Target, a PaaI-like acyl-coenzyme A thioesterase from Acetobacteraceae: MTVIPQSAEDALPPPPGFVPLPETLASSYNLAGGGFLVAQEAGALIGGFRVTAACCNRAGFCHGGKLATVCDVFLALAVVFREDLRDDFLPTVSLTMDFMAPVARGAWAELQADTLRITRSLVFAQGLVTVDGIPAARASAVYHRTPPARDSTHSMGAALRAIL

Starting binder, a nanobody (VHH) of 120 residues: QVQLVESGGGMVQPGGSLRLSCAASGFTFEIYPSSWVRRAPGKGPEWVSTILPSDGDTPYADSVKGRFTISRDNAKNTLYLQMNSLKPEDTALYYCATLVDEDDILIWHWGQGTQVTVSS

Folding the sequences together gives this model.
Amino acid sequence: MTVIPQSAEDALPPPPGFVPLPETLASSYNLAGGGFLVAQEAGALIGGFRVTAACCNRAGFCHGGKLATVCDVFLALAVVFREDLRDDFLPTVSLTMDFMAPVARGAWAELQADTLRITRSLVFAQGLVTVDGIPAARASAVYHRTPPARDSTHSMGAALRAIL
Amino acid sequence: QVQLVESGGGMVQPGGSLRLSCAASGFTFEIYPSSWVRRAPGKGPEWVSTILPSDGDTPYADSVKGRFTISRDNAKNTLYLQMNSLKPEDTALYYCATLVDEDDILIWHWGQGTQVTVSS
Repeated sequence: MTVIPQSAEDALPPPPGFVPLPETLASSYNLAGGGFLVAQEAGALIGGFRVTAACCNRAGFCHGGKLATVCDVFLALAVVFREDLRDDFLPTVSLTMDFMAPVARGAWAELQADTLRITRSLVFAQGLVTVDGIPAARASAVYHRTPPARDSTHSMGAALRAIL
Repeated sequence: QVQLVESGGGMVQPGGSLRLSCAASGFTFEIYPSSWVRRAPGKGPEWVSTILPSDGDTPYADSVKGRFTISRDNAKNTLYLQMNSLKPEDTALYYCATLVDEDDILIWHWGQGTQVTVSS
């Protein structure tokens, strides 16, 4: 049930190279909020989304909840992609957000991630949301590991590489 | 297969005009928004203008307002960019892009671009 934008400001194209997440990795909650796109740069996953009216509060700025949702999903995928983790799922243990500047409607918000540490049971990651290269929000996340069964033939990283 | 093919680029002197075309095929062109985006040498992509299928806004980047006009001809499945009063800073590779619904996913499709060079 896709909705074609009715405002030109909401129909601004992303930078070339950004594509939707694979359906198997797109969560219903994330998609209901408009989701985000992914690209690859130098072996790293990059996220991005256009701040549409559906993302915004009454003042025309992106909701902190939208930013938190995209960071929660993106950081996990970015670590899996960069580190080639084979976990079936990375449940969130902790997510902390710092909102440093407003993100206006029509902006293209980009997401980057760093892997800080991977243990047997946990992944520690951080991320940055930028607009025109200027930081607007940051995230710190901890995920729980769920390594796949030995005979698993599918991975989140493989699904991402197939579209990139 | 969605296809977008730009044409109409070339070399022109400052103050000149060009009309770019983007031929669309493989989808129902008239019901989707389309845009022009340009990439100047050594710079990242810059959005130029967007046109909606309805009578909505046709916004332009500040750098081109009053000089460029986006339009479409649904009978020919063609998007246009009329560029007047061209300046050296308009030199760029110009792409068209269309947002298309494919199996309940909105996907941007891009052409390969057409080169515009404005110089003496």

The site lay near the target's N-terminus, mostly in proline-rich, largely nonpolar loops between Thr2 and Pro22, with Ala8 and Glu9 in a helix and Arg50 on a strand. Residues are numbered sequentially along each chain, without an antibody numbering scheme. Nothing was measured at the bench: all structures and binding outcomes were computed. The starting nanobody, which the model could not place reliably on the target, served as the current lead until a swap outranked it.

Round 1 made the swap Leu99→Val in the binder's CDR3, where the leucine had no assignable contacts. The swap lowered predicted affinity and was dropped. Valine is shorter and branches nearer the backbone, but the variant had no reliable pose to show whether that mattered.

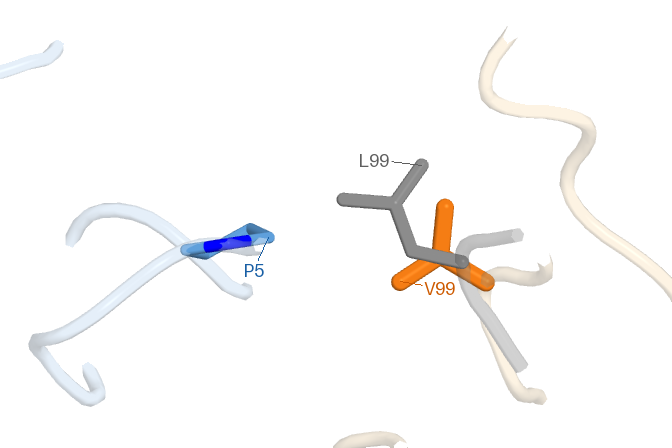
Binder swap Leu99→Val near target Pro5, with the old side chain in gray, the new one in orange and the target in blue. Dashes in these pictures mark polar contacts in a single prediction; the text goes by what most predictions agree on, which may be fewer bonds.

Round 2 tried Trp108→Ser in CDR3, with the tryptophan's partners unknown. Modelled binding worsened, and the tryptophan stayed. The variant's placement was also uncertain, so the loss of a broad aromatic surface was only a plausible cause.

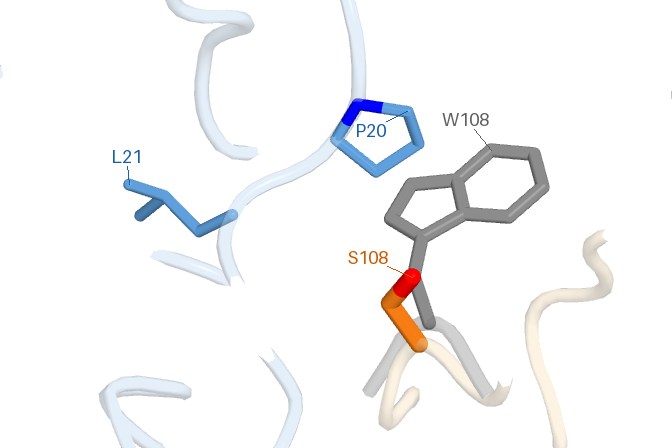
Trp108→Ser near target Pro20 and Leu21, with the old binder laid onto the new pose.

Round 3 tested Ala97→Ser, another CDR3 position without defined contacts. Under this swap, computed affinity barely moved, and the current lead was kept. The added hydroxyl seemed tolerated, though the binding geometry remained unresolved.

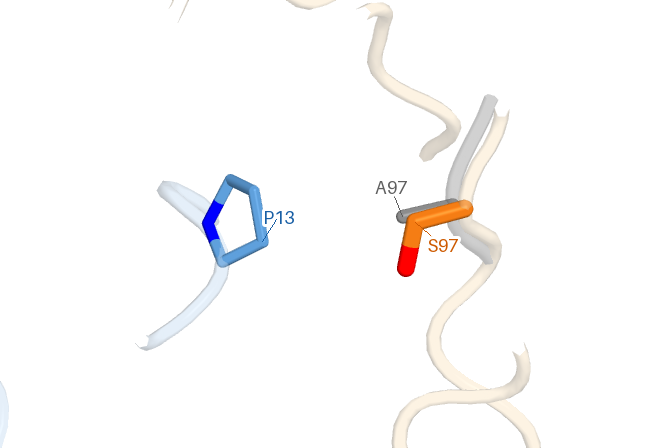
Ala97→Ser near target Pro13.

Round 4 introduced Ser35→Trp in CDR1, where the serine's neighbours on the target could not be identified. The swap seemed to diminish predicted affinity and was set aside. No dependable pose emerged; the much larger side chain may have lacked room.

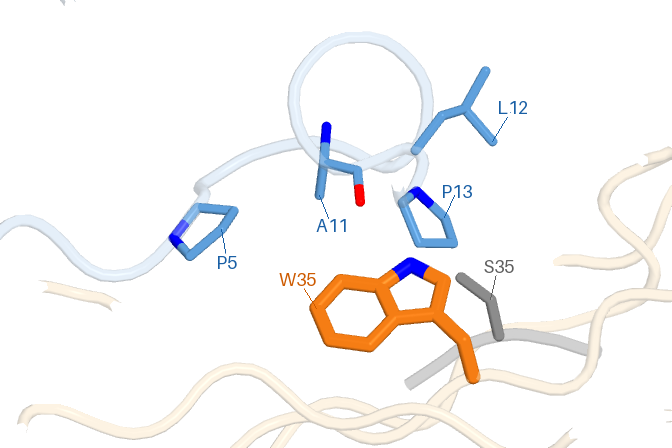
Ser35→Trp with target Pro5, Ala11, Leu12 and Pro13.

Round 5 made Tyr32→Met in CDR1, replacing a ring with no established partner. The variant's computed affinity came out behind that of the current lead, so tyrosine remained. A flexible chain had replaced a flat aromatic, but there were no trustworthy contacts to explain the result.

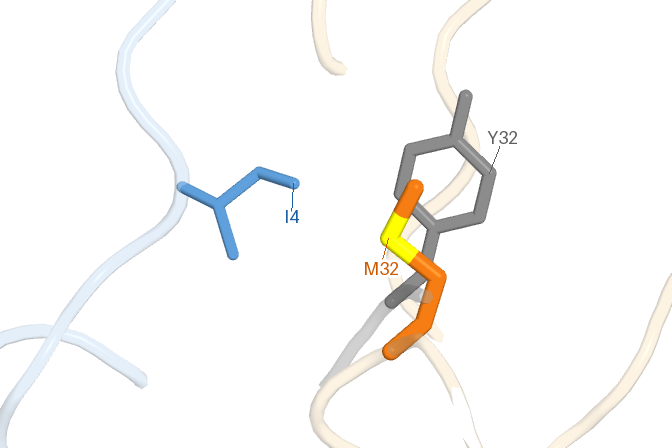
Tyr32→Met near target Ile4.

Round 6 tried Thr50→Phe in CDR2, where the threonine's contacts were undetermined. The variant showed a predicted loss in affinity and was discarded. It too could not be placed with confidence, leaving crowding by the ring as a guess.

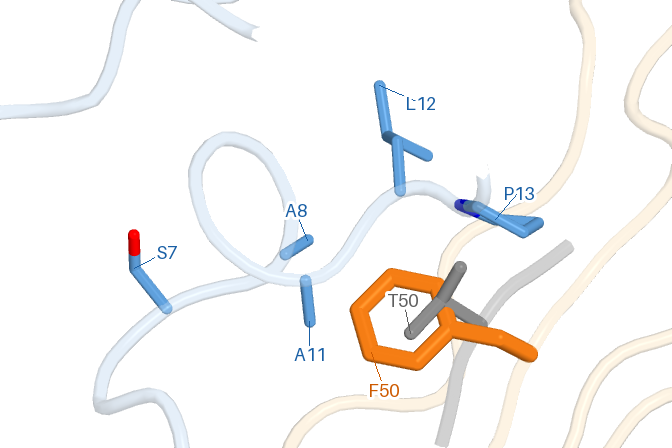
Thr50→Phe with target Ser7, Ala8, Ala11, Leu12 and Pro13.

Round 7 tested Leu52→Met in CDR2, again with no known partners for the old residue. The swap raised predicted affinity, and the variant became the current lead. The binder now took a well-defined pose, with its Met52 lying against target Gln6, Ser7, Ala8 and Ala11. Unbranched, flexible methionine probably followed this stretch more closely than the forked leucine could.

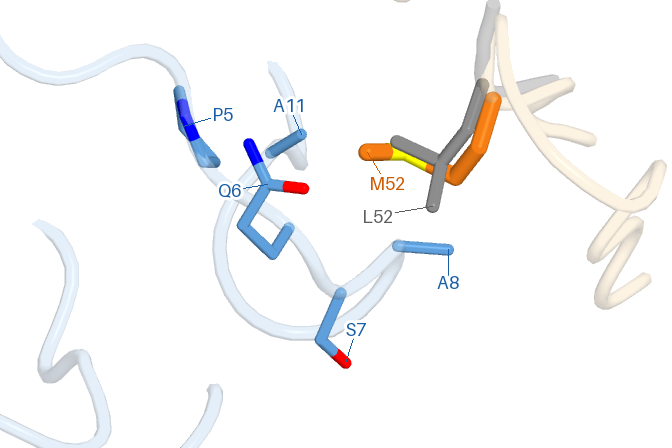
Leu52→Met with target Pro5, Gln6, Ser7, Ala8 and Ala11.

Round 8 made Met52→Arg, replacing the side chain that rested on target Gln6, Ser7, Ala8 and Ala11. Modelled binding worsened sharply, and methionine was retained. The pose became uncertain again. Arginine is also long and flexible, so its bulky, charged tip was the likely problem beside the target's alanines.

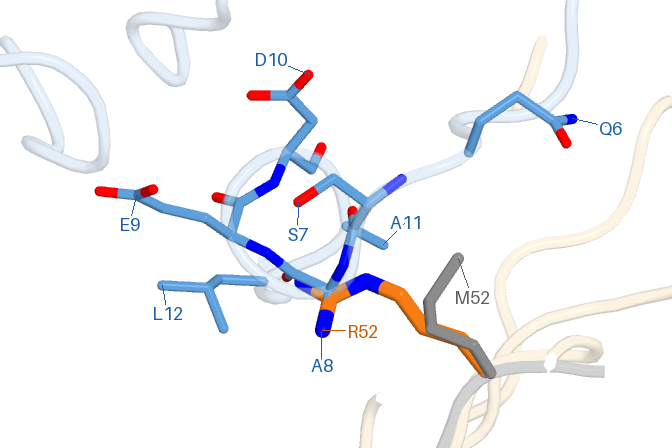
Met52→Arg with target residues Gln6 through Leu12, the variant laid onto the earlier design's pose.

Round 9 tried Trp108→Ile, at a tryptophan that now covered target Ala11, Leu12, Pro13 and Pro14. Computed affinity moved steeply downward, and the swap was dropped. The variant had no reliable placement. Aromatic faces stack well on proline rings, and a compact aliphatic side chain apparently could not substitute.

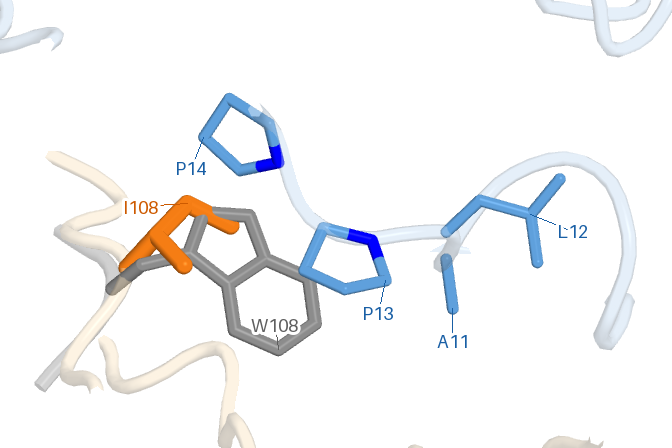
Trp108→Ile with target Ala11, Leu12, Pro13 and Pro14.

Round 10 tested Ile107→Leu in CDR3, where the isoleucine sat against target Pro20. The swap appeared to diminish predicted affinity and was not kept. The model no longer settled on a pose, so contacts could not explain why moving a branch point mattered.

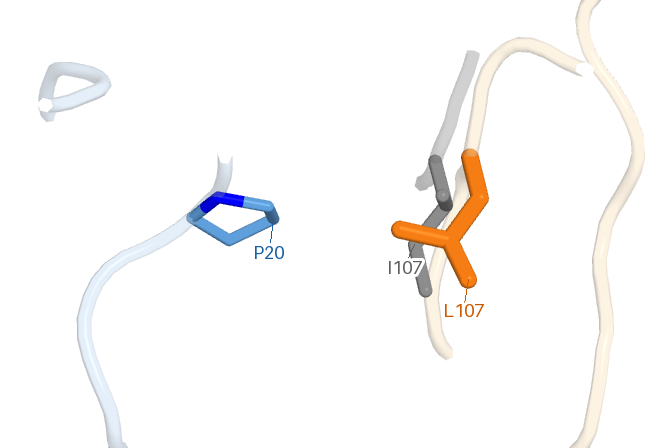
Ile107→Leu near target Pro20.

Round 11 made Trp108→Phe, changing the ring that lay over target Ala11 through Pro14. The variant's predicted affinity came out about even with the current lead, which stayed in place. Phenylalanine held target Leu12, Pro13 and Pro14 but not Ala11, and binder Ile105 lost its contact with target Pro20. Beside the serine and isoleucine results, this suggested that an aromatic face mattered more than its exact size.

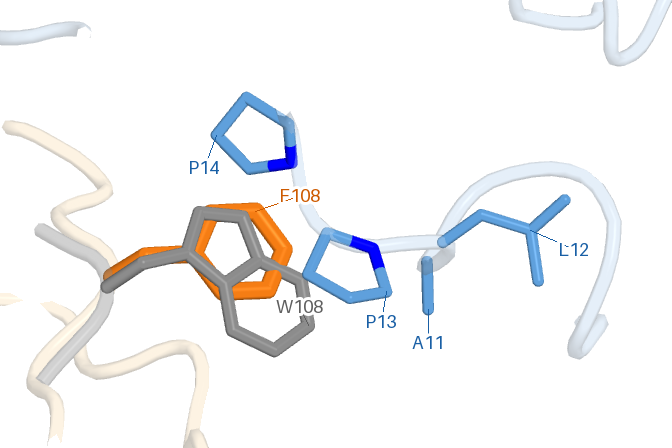
Trp108→Phe with target Ala11, Leu12, Pro13 and Pro14.

Round 12 combined Asp101→Asn and Asp104→Val in CDR3. Binder Asp101 had hydrogen-bonded to target Thr2, which binder Asp104 only grazed. The pair brought a large predicted loss in affinity, and both swaps were discarded. No credible pose remained. A disturbed hydrogen bond, a reshaped loop or the removal of two negative charges could have been responsible, and neither swap could be blamed alone.

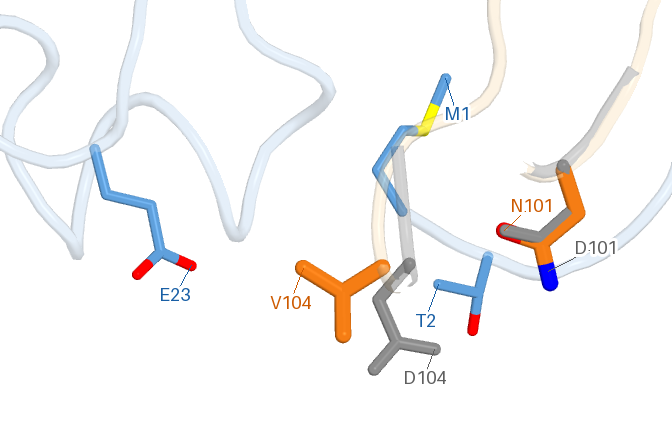
Asp101→Asn and Asp104→Val with target Met1, Thr2 and Glu23.

Round 13 tried Thr50→Val, where the threonine only brushed target Ala8, Ala11, Leu12 and Pro13. The swap raised predicted affinity greatly and was carried forward. Valine nestled against target Ala8, Ala11 and Leu12. Binder Pro33 and Leu106 gained contact with target Ile4, and binder Val37 with target Pro13, while binder Trp108 lost target Leu12. Exchanging a hydroxyl for a methyl at nearly constant size probably let this nonpolar patch close up, whereas phenylalanine may have been too large.

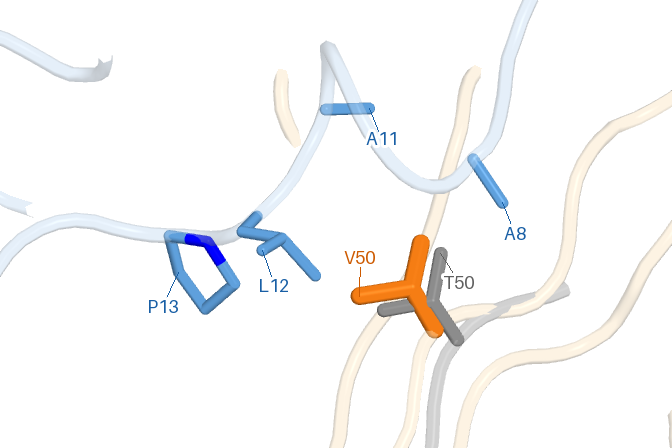
Thr50→Val with target Ala8, Ala11, Leu12 and Pro13.

Round 14 tested Asp103→Gly in CDR3, at an aspartate with no lasting hold on the target. Modelled binding held roughly steady, and the current lead was unchanged. The glycine lightly touched target Thr2. Binder Asp101 gained a hydrogen bond to that threonine while binder Asp104 lost a backbone one, changes that may have cancelled.

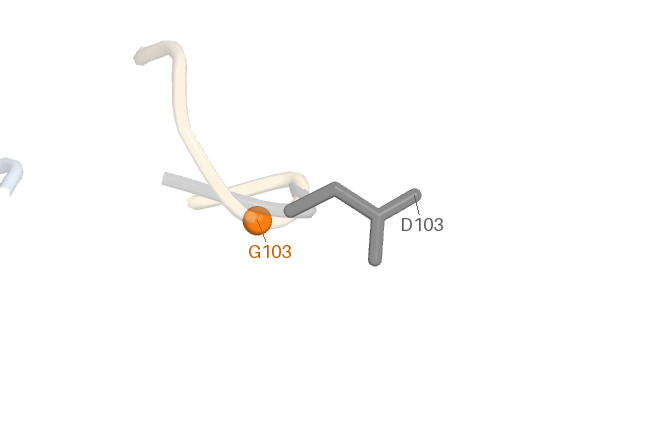
Asp103→Gly, with no target residue close enough to be drawn.

Round 15 made Pro59→Val in CDR2, where the proline leaned on target Ala8. Under this swap, computed affinity moved upward, and the variant became the current lead. Valine reached both Ala8 and Glu9 of the target, and binder Asp57 gained a hydrogen bond to the backbone of target Ala8. Removing proline's constraint may have let CDR2 settle better against the helix.

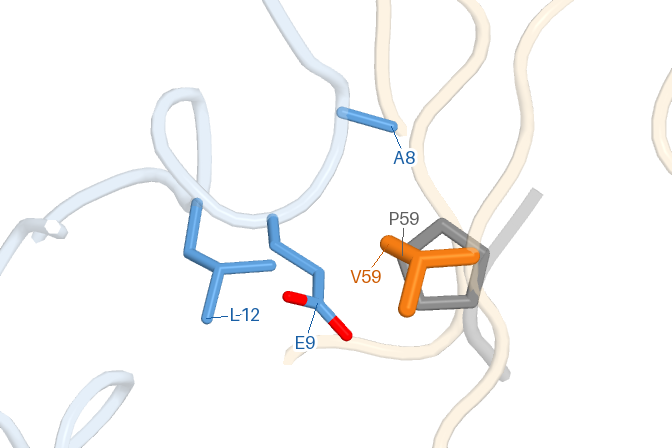
Pro59→Val with target Ala8, Glu9 and Leu12.

Round 16 paired Asp103→Gly with Ile107→Arg. The aspartate had no persistent partner, and the isoleucine lay against target Pro20. Together the swaps seemed to enhance predicted affinity, and both were kept. Binder Gly103 made a backbone hydrogen bond to target Thr2 and binder Arg107 maintained the contact with target Pro20, while binder Val59 lost target Glu9. Glycine may have eased the loop's approach, with arginine's aliphatic stem standing in for isoleucine. The glycine swap alone had been neutral on an earlier lead and arginine was not tested alone, so the credit belonged to the pair.

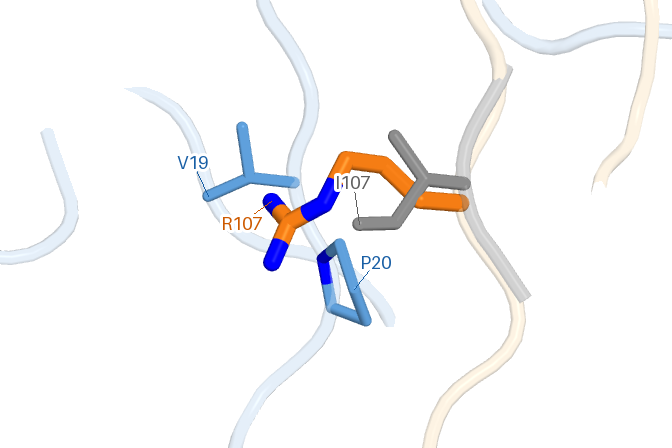
Ile107→Arg with target Val19 and Pro20.

Round 17 tried Leu99→Phe, at a leucine now resting on target Pro5. The variant's predicted affinity came out far behind the current lead, and leucine stayed. Phenylalanine still met target Pro5, so the contacts did not explain the drop. Since the smaller valine had also fared worse, the position may require leucine's particular size and shape.

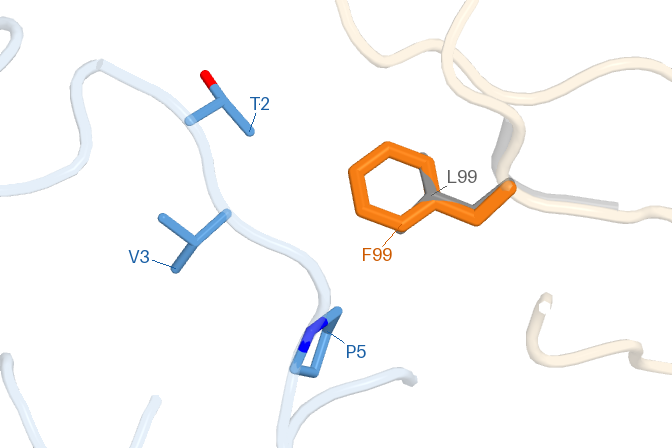
Leu99→Phe with target Thr2, Val3 and Pro5.

Round 18 tested Asp101→Gln, where the aspartate now only skimmed target Thr2 and Ile4. The variant showed essentially no change in computed affinity and was not adopted. Glutamine made the same glancing contacts, while binder Ile105 slipped off target Pro20. In this lead, the charge at binder position 101 appeared to contribute little.

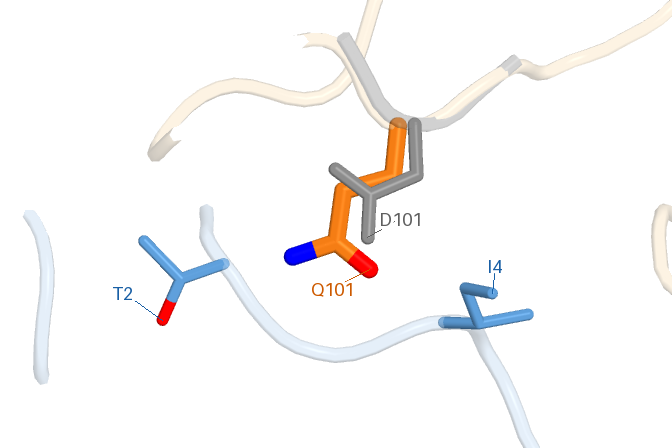
Asp101→Gln with target Thr2 and Ile4.

The best design overall was the lead from round 16, carrying Thr50→Val, Leu52→Met, Pro59→Val, Asp103→Gly and Ile107→Arg. It ranked far above the start in predicted binding, and its interface was modelled with confidence.

Its sequence: QVQLVESGGGMVQPGGSLRLSCAASGFTFEIYPSSWVRRAPGKGPEWVSVIMPSDGDTVYADSVKGRFTISRDNAKNTLYLQMNSLKPEDTALYYCATLVDEGDILRWHWGQGTQVTVSS

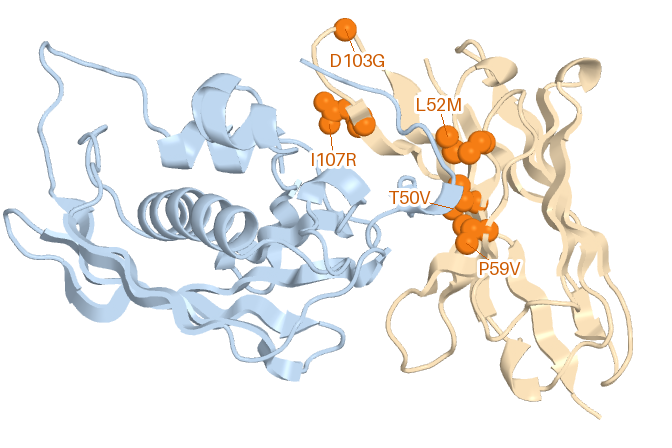
The whole final complex, with the target in pale blue, the binder in pale orange and the side chains that differ from the start as orange spheres.

The predictions favored a binder that met this target's prolines and small nonpolar residues with closely fitted, mostly hydrophobic side chains. In CDR2, that meant a small nonpolar valine at position 50 against target Ala8, Ala11 and Leu12, and a flexible, uncharged methionine at 52 along target Gln6 to Ala8. Valine was preferred to proline at 59, with binder Asp57 hydrogen-bonding to the target backbone nearby.

In CDR3, they favored an aromatic ring at 108 over target Pro13 and Pro14, leucine at 99 on target Pro5, and glycine at 103 together with arginine at 107, reaching target Thr2 and Pro20 respectively. Around these, binder Tyr32, Pro33 and Leu106 gathered on target Ile4, and binder Ser35 met target Pro13. The binder's framework residues Val37, Pro45, Trp47 and Trp110 lined the target from Leu12 to Pro16, though no swap tested them.

The changes to avoid, by these predictions, were large rings at binder positions 35, 50 and 99, arginine at 52, loss of the aromatic at 32 or 108, leucine at 107, and Asp101→Asn combined with Asp104→Val. Added hydrophobic bulk was not enough by itself: the modelled interface appeared to reward side chains of the size and shape that each position could accommodate.